Changing a nanobody against the small subunit of nitrite reductase

The target, the nitrite reductase (NADH) small subunit from Actinomycetes: MTLLHDICVWTNACAYDHLLPGRGVGVLLDDGSQAALFRLDDGSLYAVGNVDPFSGAAVMSRGIVGDRAGRVTVQSPILKQAFSLEDGSCLDDPAVSVPVYAVRVTADGLVQVGRDFQERIA

The starting nanobody: QVQLVESGGGSVQAGGSLRLSCAASGYTLSNYIVAWFRQAPGKGDERVAVINTLYGVTNYADSVKGRFTISQDNAKNTVYLQMNSLKPEDTALYYCASIKNNSGSSGKVNWGQGTQVTVSS

Folding the sequences together gives this model.
Amino acid sequence: MTLLHDICVWTNACAYDHLLPGRGVGVLLDDGSQAALFRLDDGSLYAVGNVDPFSGAAVMSRGIVGDRAGRVTVQSPILKQAFSLEDGSCLDDPAVSVPVYAVRVTADGLVQVGRDFQERIA
Amino acid sequence: QVQLVESGGGSVQAGGSLRLSCAASGYTLSNYIVAWFRQAPGKGDERVAVINTLYGVTNYADSVKGRFTISQDNAKNTVYLQMNSLKPEDTALYYCASIKNNSGSSGKVNWGQGTQVTVSS
Repeated sequence: MTLLHDICVWTNACAYDHLLPGRGVGVLLDDGSQAALFRLDDGSLYAVGNVDPFSGAAVMSRGIVGDRAGRVTVQSPILKQAFSLEDGSCLDDPAVSVPVYAVRVTADGLVQVGRDFQERIA
Repeated sequence: QVQLVESGGGSVQAGGSLRLSCAASGYTLSNYIVAWFRQAPGKGDERVAVINTLYGVTNYADSVKGRFTISQDNAKNTVYLQMNSLKPEDTALYYCASIKNNSGSSGKVNWGQGTQVTVSS
């Protein structure tokens, strides 16, 4: 029997209306991970790891949201490296990235941050 | 060569206990999120317990809180699931998965193959 899963584990973050455009909030997931959740000016949502891989500090939610060459980014508030909010890659060092988390809004307006466990095929 | 292997499954009467093991080879679990999942017939997969091996954070599904305990033994490179007060609804294929803390955008999940737990009334 082949076991197949596509499992996403959701953590409640906050009401959508509580997020300010261009601002981030920290979200502690129930697996001990800390995500940085952002709302952009167009209303879209992104979540990346809150730990800055260069400094080791959990500060990315305080980063500056921006755009670099058509890519939406967050810039670390301490060491100023920029990370793509879409795929987590560092625009300043291709060997470095942050995790990317799934984000959704429920019918009741609750923002949830998800950790995917990729489907496996035996 | 990276592998997760579950063991400790079997049949037990309701009210009994089992201890599952999730042992890693080819890598060290010291900086990982390790989770136990179960799949029962006719139901979707459920994460029953999770441990962050770096920070020591644990969490449980509501369905198993107070009955199941997840723990780690770094010397044996193994994560355990102690299952007490077992019920027939705990019958499932149990499997573990690991993902490295602070992985990139496509962090690799290492899956075990699973061990069957059957709880008879």

The site was made mostly of loops. Target Phe117 lay against binder Ala35, Phe37, Val109 and Trp111, while target Ile7 and Val9 met the framework. Target Asp30, Asp31 and Gly32 faced CDR2, with a salt bridge from binder Arg47 to Asp30, and CDR3 passed near target Ser97 to Pro99. Numbering is sequential along each chain and follows no antibody scheme. All structures and binding changes here were predicted by computation, not observed.

In the first step, where Asn101Glu + Ser103Tyr + Val109Thr was made, predicted affinity climbed over that of the start. Binder position 101 went from no steady contact to grazing target Ser33, Pro99, Tyr101 and Arg115, whose positive charge may have suited a glutamate. Tyr103 only brushed target Ser97 to Pro99, and Thr109 lay against Phe117 as the valine had. Binder Ala97 and Ile99 also gained packing on target Phe117 and Arg115, respectively. No one edit could be credited, and all three were carried into the running best.

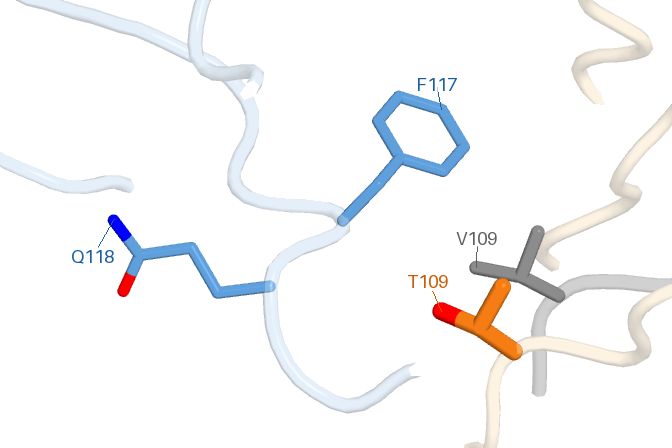
Val109Thr beside target Phe117 and Gln118, with the old side chain gray, the new one orange and target residues blue. Dashes in these pictures mark polar contacts in a single prediction; the discussion ignores those that don't recur across predictions.

As the model saw it, Tyr55Asp + Tyr103Asn + Ser106Glu was a large loss for binding. The variant could not be placed reliably on the target. The old residues had only skimmed it, Tyr55 at Gly32 and the other two around Ser97, so lost contacts explained little. The added acids may have been unwelcome at a site already rich in aspartates.

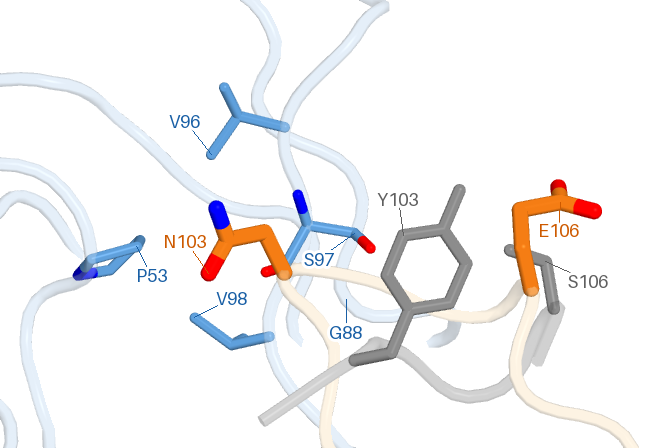
Tyr103Asn + Ser106Glu laid onto the earlier pose, near target Pro53 and Val96 to Val98.

Ala35Val + Val57Tyr + Ile99Phe + Gly104Arg showed a steep drop in computed affinity, and its position on the target was uncertain. Every edit added bulk, beside target Phe117, Asp31 and Gly32, Arg115, and Ser97 in turn. Binder Gly104 had hydrogen-bonded to Ser97 through its backbone, so crowding or a change in loop shape was a plausible cause.

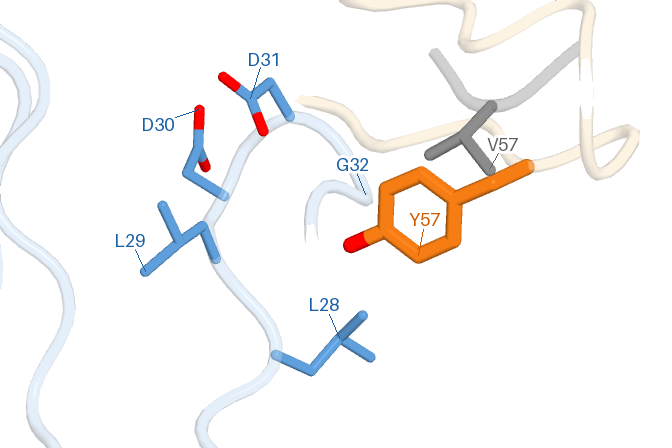
Val57Tyr beside target Leu28 to Gly32.

With Val57Thr + Asn59Asp + Tyr103Trp, predicted binding came out far weaker than for the running best, and no dependable complex emerged. Binder Asn59 had rested on target Asp30 and hydrogen-bonded to its backbone. Aspartate lacks the amide's hydrogen-bond donor and would put like charges together. Threonine also made the contact with target Asp31 and Gly32 more polar, while tryptophan enlarged a ring that had made little contact.

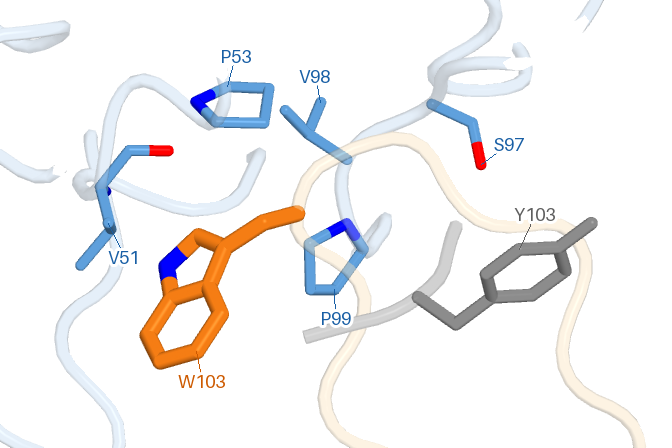
Tyr103Trp laid onto the earlier pose, near target Val51, Pro53 and Ser97 to Pro99.

The binder with Ile99Gln + Tyr103Phe + Ser105Gly + Ser106Ala was predicted to outbind the running best. Gln99 kept the isoleucine's packing on target Arg115 and Phe117 and added hydrogen bonds to Arg115 and the Asp116 backbone. Glutamine's carbon stem and polar tip probably suited this mixed surface. Phe103 settled on target Pro53, Gly105 traded the serine's packing on target Val100 for a backbone hydrogen bond to Ser97, and Ala106 grazed target Asp87. The four edits went forward together as the new running best.

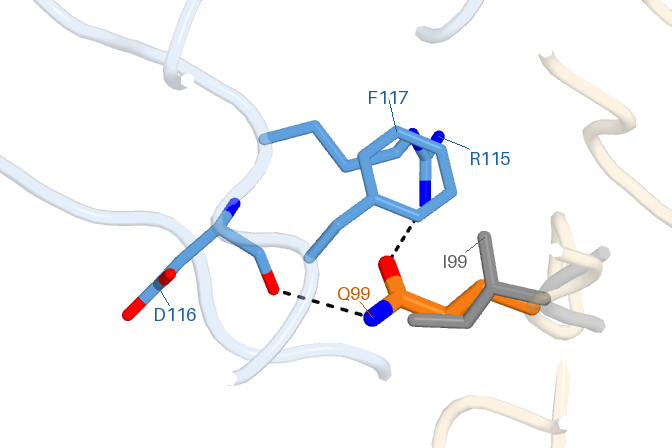
Ile99Gln beside target Arg115, Asp116 and Phe117.

The Lys100Pro + Phe103Tyr + Ala106Ser variant was, by prediction, a better binder than the running best. Back as tyrosine, residue 103 left target Pro53, lay against Ser97 and hydrogen-bonded to it through its own backbone. Pro100 only brushed target Arg115, as the lysine had, but it removed a nearby positive charge and may have stiffened CDR3. Ser106 made no lasting contact, and Thr109 lost a hydrogen bond to the backbone of target Gln118. This design became the running best.

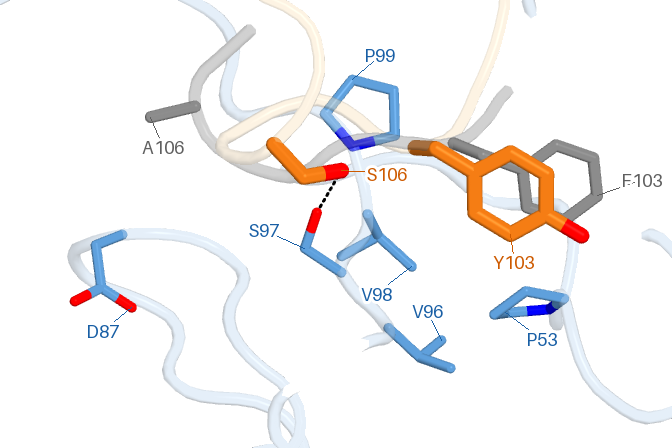
Phe103Tyr + Ala106Ser near target Pro53, Asp87 and Val96 to Pro99.

Where Tyr55Leu + Gly104Asp + Ser106Gly was made, modelled affinity fell sharply and the binder found no clear seat. Tyr55 and Gly104 had only skirted target Gly32 and Ser97, and Ser106 had no steady partner, so contacts did not account for the fall. Glycine allows backbone turns that other residues resist, and moving it may have reshaped the loop.

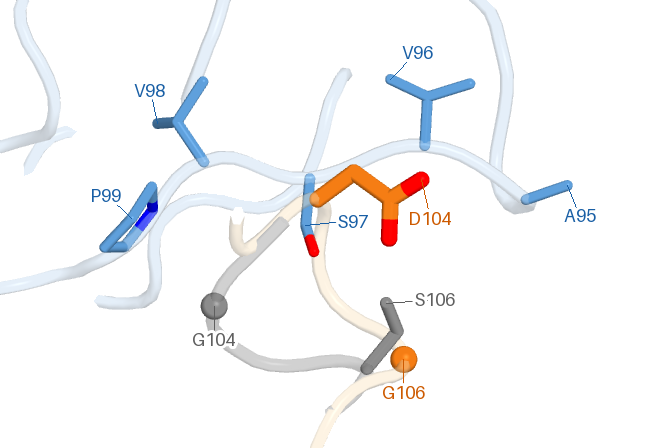
Gly104Asp + Ser106Gly laid onto the earlier pose, near target Ala95 to Pro99.

In the model's view, Tyr55Val + Glu101Asp + Gly104Trp was a heavy loss for binding, with no trustworthy arrangement of the two chains. Binder Glu101 had been hydrogen-bonding to target Ser33, which the shorter aspartate might not reach. Tryptophan put a large ring where glycine had passed close to target Ser97, and valine removed the ring near Gly32.

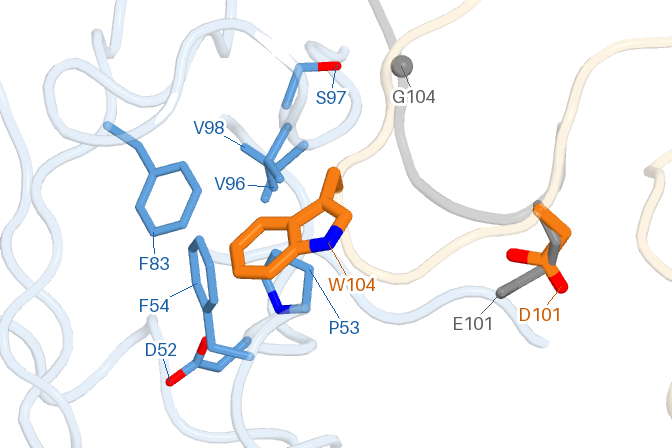
Glu101Asp + Gly104Trp laid onto the earlier pose, near target Pro53, Phe54 and Val96 to Val98.

Variant Asn59Arg + Gly104Asp + Gly105Arg + Ser106Asp showed a major loss in predicted affinity and could not be positioned with confidence. Arginine might seem a natural partner for target Asp30, but binder Arg47 already paired with that acid, and Asn59 had bonded to its backbone. Both glycines beside target Ser97 were also replaced, so the cause remained unclear.

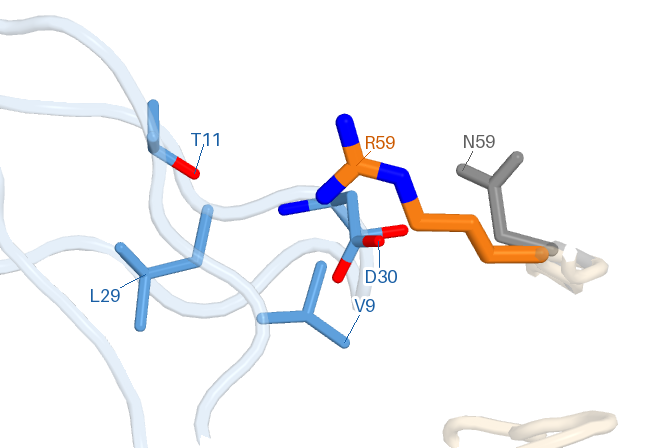
Asn59Arg laid onto the earlier pose, near target Val9, Thr11, Leu29 and Asp30.

With Gln99Glu + Asn102Tyr + Tyr103Gly, computed binding came out much weaker than for the running best, and the binding mode was unresolved. Glutamate could in principle pair with target Arg115, but it could not donate a hydrogen bond as glutamine can, and it brought an acid near Asp116. The other edits took the ring off target Ser97 and put one where Asn102 had brushed Val51, Pro53 and Pro99.

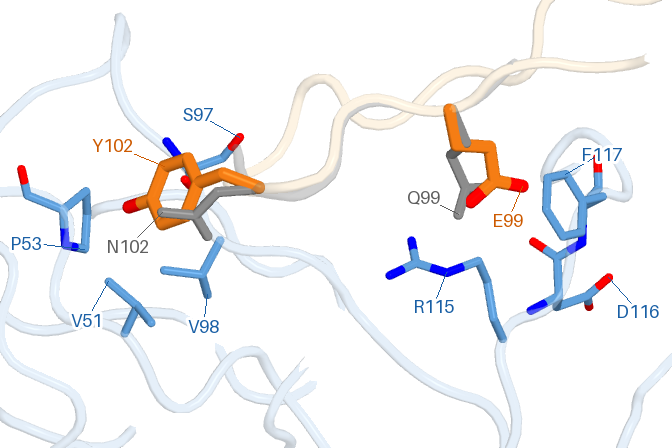
Gln99Glu + Asn102Tyr laid onto the earlier pose, near target Val51, Pro53 and Arg115 to Phe117.

The binder with Ala97Tyr + Pro100Leu + Tyr103Ile was expected to underperform the running best by a wide margin, and no convincing complex was found. Binder Ala97 already touched target Phe117, probably leaving little room for tyrosine. The variant also gave up proline's backbone constraint and the ring that had rested on target Ser97.

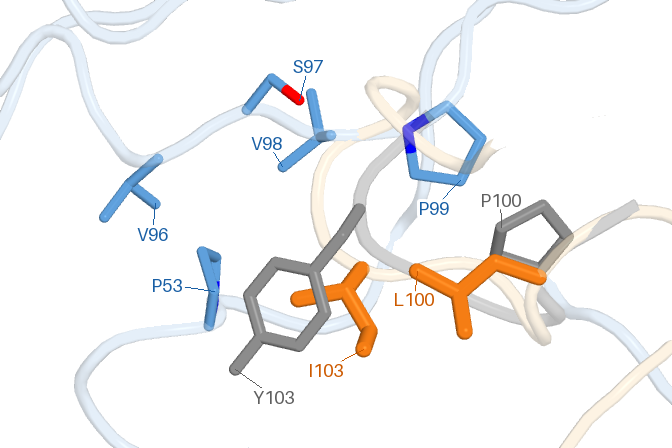
Pro100Leu + Tyr103Ile laid onto the earlier pose, near target Pro53 and Val96 to Pro99.

The Ala35Ser + Val57Phe + Gly105Ile + Ser106Arg variant was modelled as a far worse binder than the running best. Ser35 stayed on target Phe117, and Phe57 added Asp30 to the valine's contacts. Ile105 lay against target Val100 and made backbone hydrogen bonds to it and Gln118, while Arg106 found no steady partner. However, binder Ile33 no longer packed on target Arg115, nor Asn59 on Asp30. The bulkier residues may have made their new contacts at the expense of the existing fit.

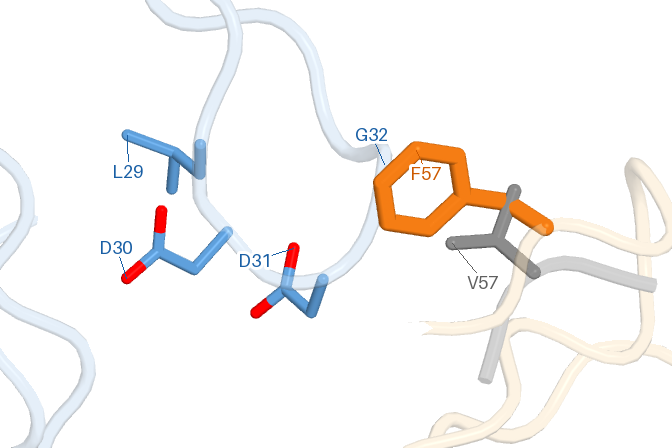
Val57Phe beside target Leu29 to Gly32.

Where Gln99Arg + Glu101Asp + Thr109Val was made, predicted affinity plunged and the binder's placement became uncertain. Arginine at 99 would face target Arg115, swapping a hydrogen-bond partner for a like charge. Aspartate again shortened the reach to target Ser33. Valine at 109 had packed on target Phe117 in the starting design, making it the less obvious suspect.

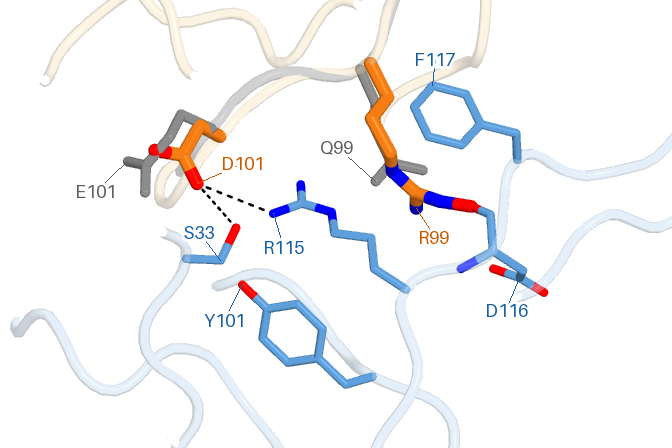
Gln99Arg + Glu101Asp near target Ser33, Tyr101 and Arg115 to Phe117.

By the model's reckoning, Pro100Arg + Gly104Gln + Ser106Pro was a plain loss for binding. Arg100 lost the proline's light touch on target Arg115, Gln104 grazed target Ala95 instead of Ser97, and Pro106 stayed out of steady contact. Binder Glu101 gained a salt bridge to Arg115, yet this did not make up the difference. Moving the proline and replacing the glycine may have cost CDR3 its preferred shape.

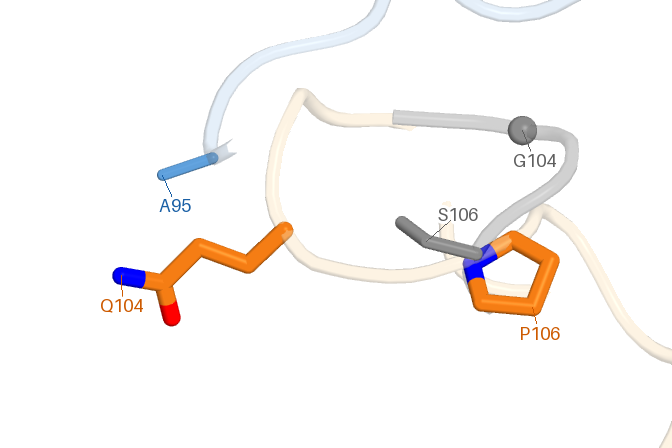
Gly104Gln + Ser106Pro near target Ala95, with the old binder laid onto the new pose.

Variant Asn52Thr + Val57Lys + Gly105Gln gave a large drop in computed affinity and no reliable docking. Binder Asn52 had hydrogen-bonded to the backbone of target Asp31, a bond the shorter threonine might not keep. Lysine offered a complementary charge but replaced the compact valine on Asp31 and Gly32, and glutamine added bulk near target Ser97.

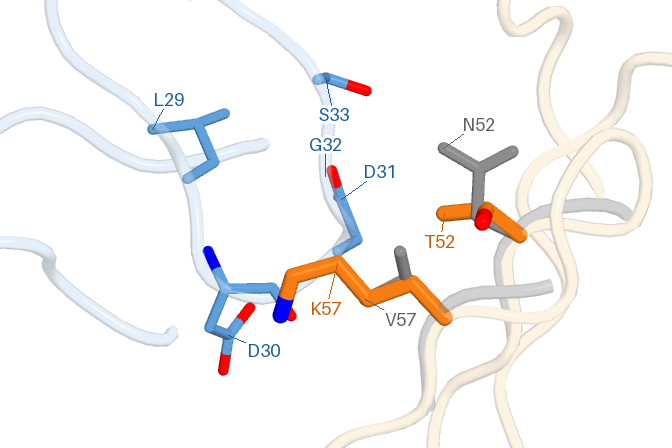
Asn52Thr + Val57Lys laid onto the earlier pose, near target Leu29 to Ser33.

With Asn52Ala + Asn59Leu + Glu101Ser + Gly104Arg, binding was predicted to be far weaker than for the running best, with the complex left undefined. The edits removed the side chains that had hydrogen-bonded to target Asp31, Asp30 and Ser33, and again replaced the glycine near Ser97. Any of these could have contributed.

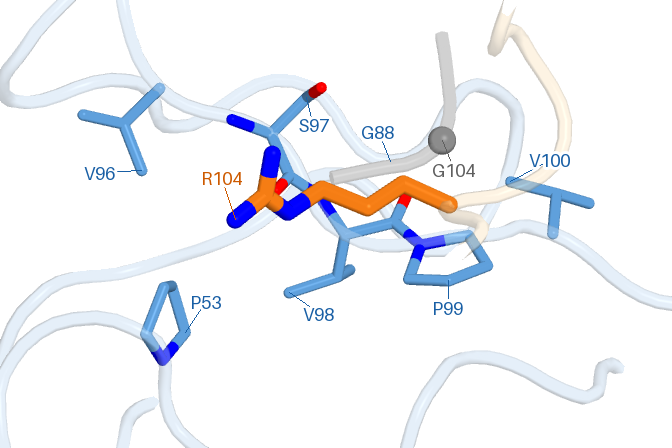
Gly104Arg laid onto the earlier pose, near target Pro53 and Val96 to Val100.

The binder with Asn59Leu + Ala97Ser + Pro100Glu fell far short of the running best in predicted binding and had no well-defined position. Leucine is close to asparagine in size but cannot bond to the backbone of target Asp30. Serine put a hydroxyl against target Phe117, and glutamate near Arg115 came at the cost of the proline.

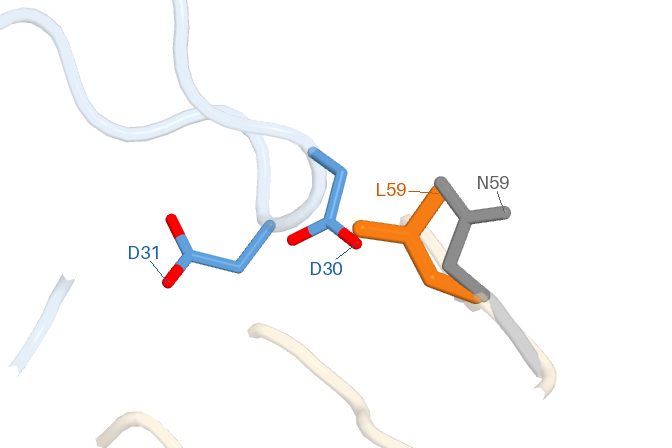
Asn59Leu laid onto the earlier pose, beside target Asp30 and Asp31.

The Glu101Gln + Tyr103Phe + Thr109Lys variant was computed to be a much worse binder than the running best, and its geometry was uncertain. Gln101 could in principle still bond to target Ser33 but lacked the charge to complement Arg115, and Lys109 brought a long, charged chain to Phe117. Phenylalanine at 103, where tyrosine had lain on target Ser97, had been part of an earlier predicted gain, so the other edits seemed likelier causes.

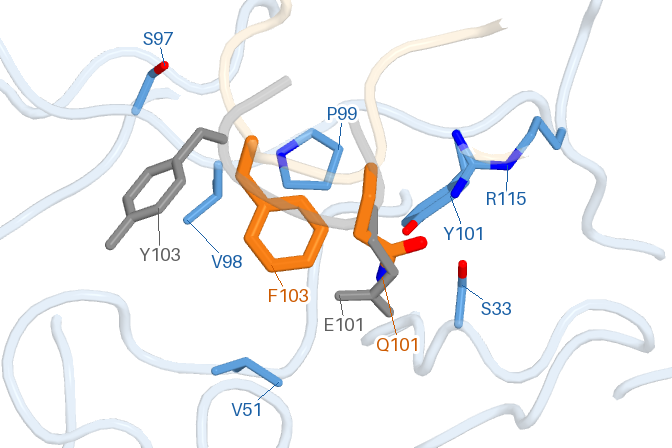
Glu101Gln + Tyr103Phe near target Ser33, Ser97 to Pro99, Tyr101 and Arg115.

The best design overall came from the sixth step. It carried Ile99Gln + Lys100Pro + Asn101Glu + Ser103Tyr + Ser105Gly + Val109Thr, all in CDR3, and was predicted to bind far better than the start, with a confidently modelled interface.

Its sequence: QVQLVESGGGSVQAGGSLRLSCAASGYTLSNYIVAWFRQAPGKGDERVAVINTLYGVTNYADSVKGRFTISQDNAKNTVYLQMNSLKPEDTALYYCASQPENYGGSGKTNWGQGTQVTVSS

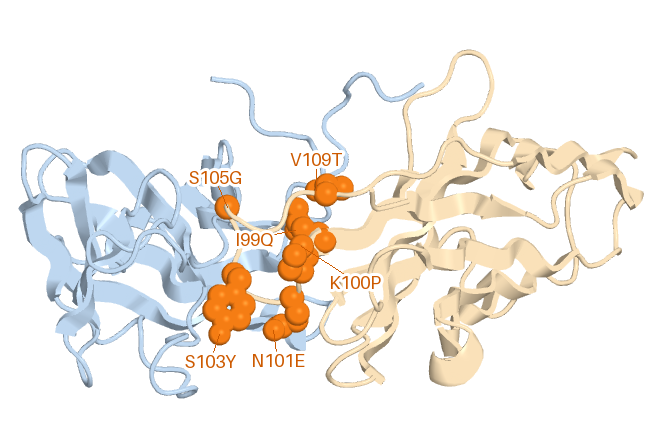
The whole final complex, with the target pale blue, the binder pale orange and the side chains that differ from the start as orange spheres.

The predictions favored a binder that surrounded target Phe117 with small side chains (Ala35, Ala97, Thr109) and aromatic ones (Phe37, Trp111). At target Asp30 to Gly32 they favored Arg47 for the salt bridge, the amides of Asn52 and Asn59 for backbone hydrogen bonds, and the compact Ile33, Val50 and Val57 for packing. In CDR3 they favored a neutral, polar Gln99 against target Arg115 to Phe117, a Glu101 long enough to reach target Ser33, and Tyr103 on target Ser97, with Pro100, Gly104 and Gly105 probably setting the loop's shape.

The predictions went against every variant that replaced binder Asn52, Tyr55, Val57, Asn59 or Gly104, put a charge at 99, or added bulk beside target Phe117. Since edits always came in groups, these preferences were inferred from combinations and were not established for any single residue.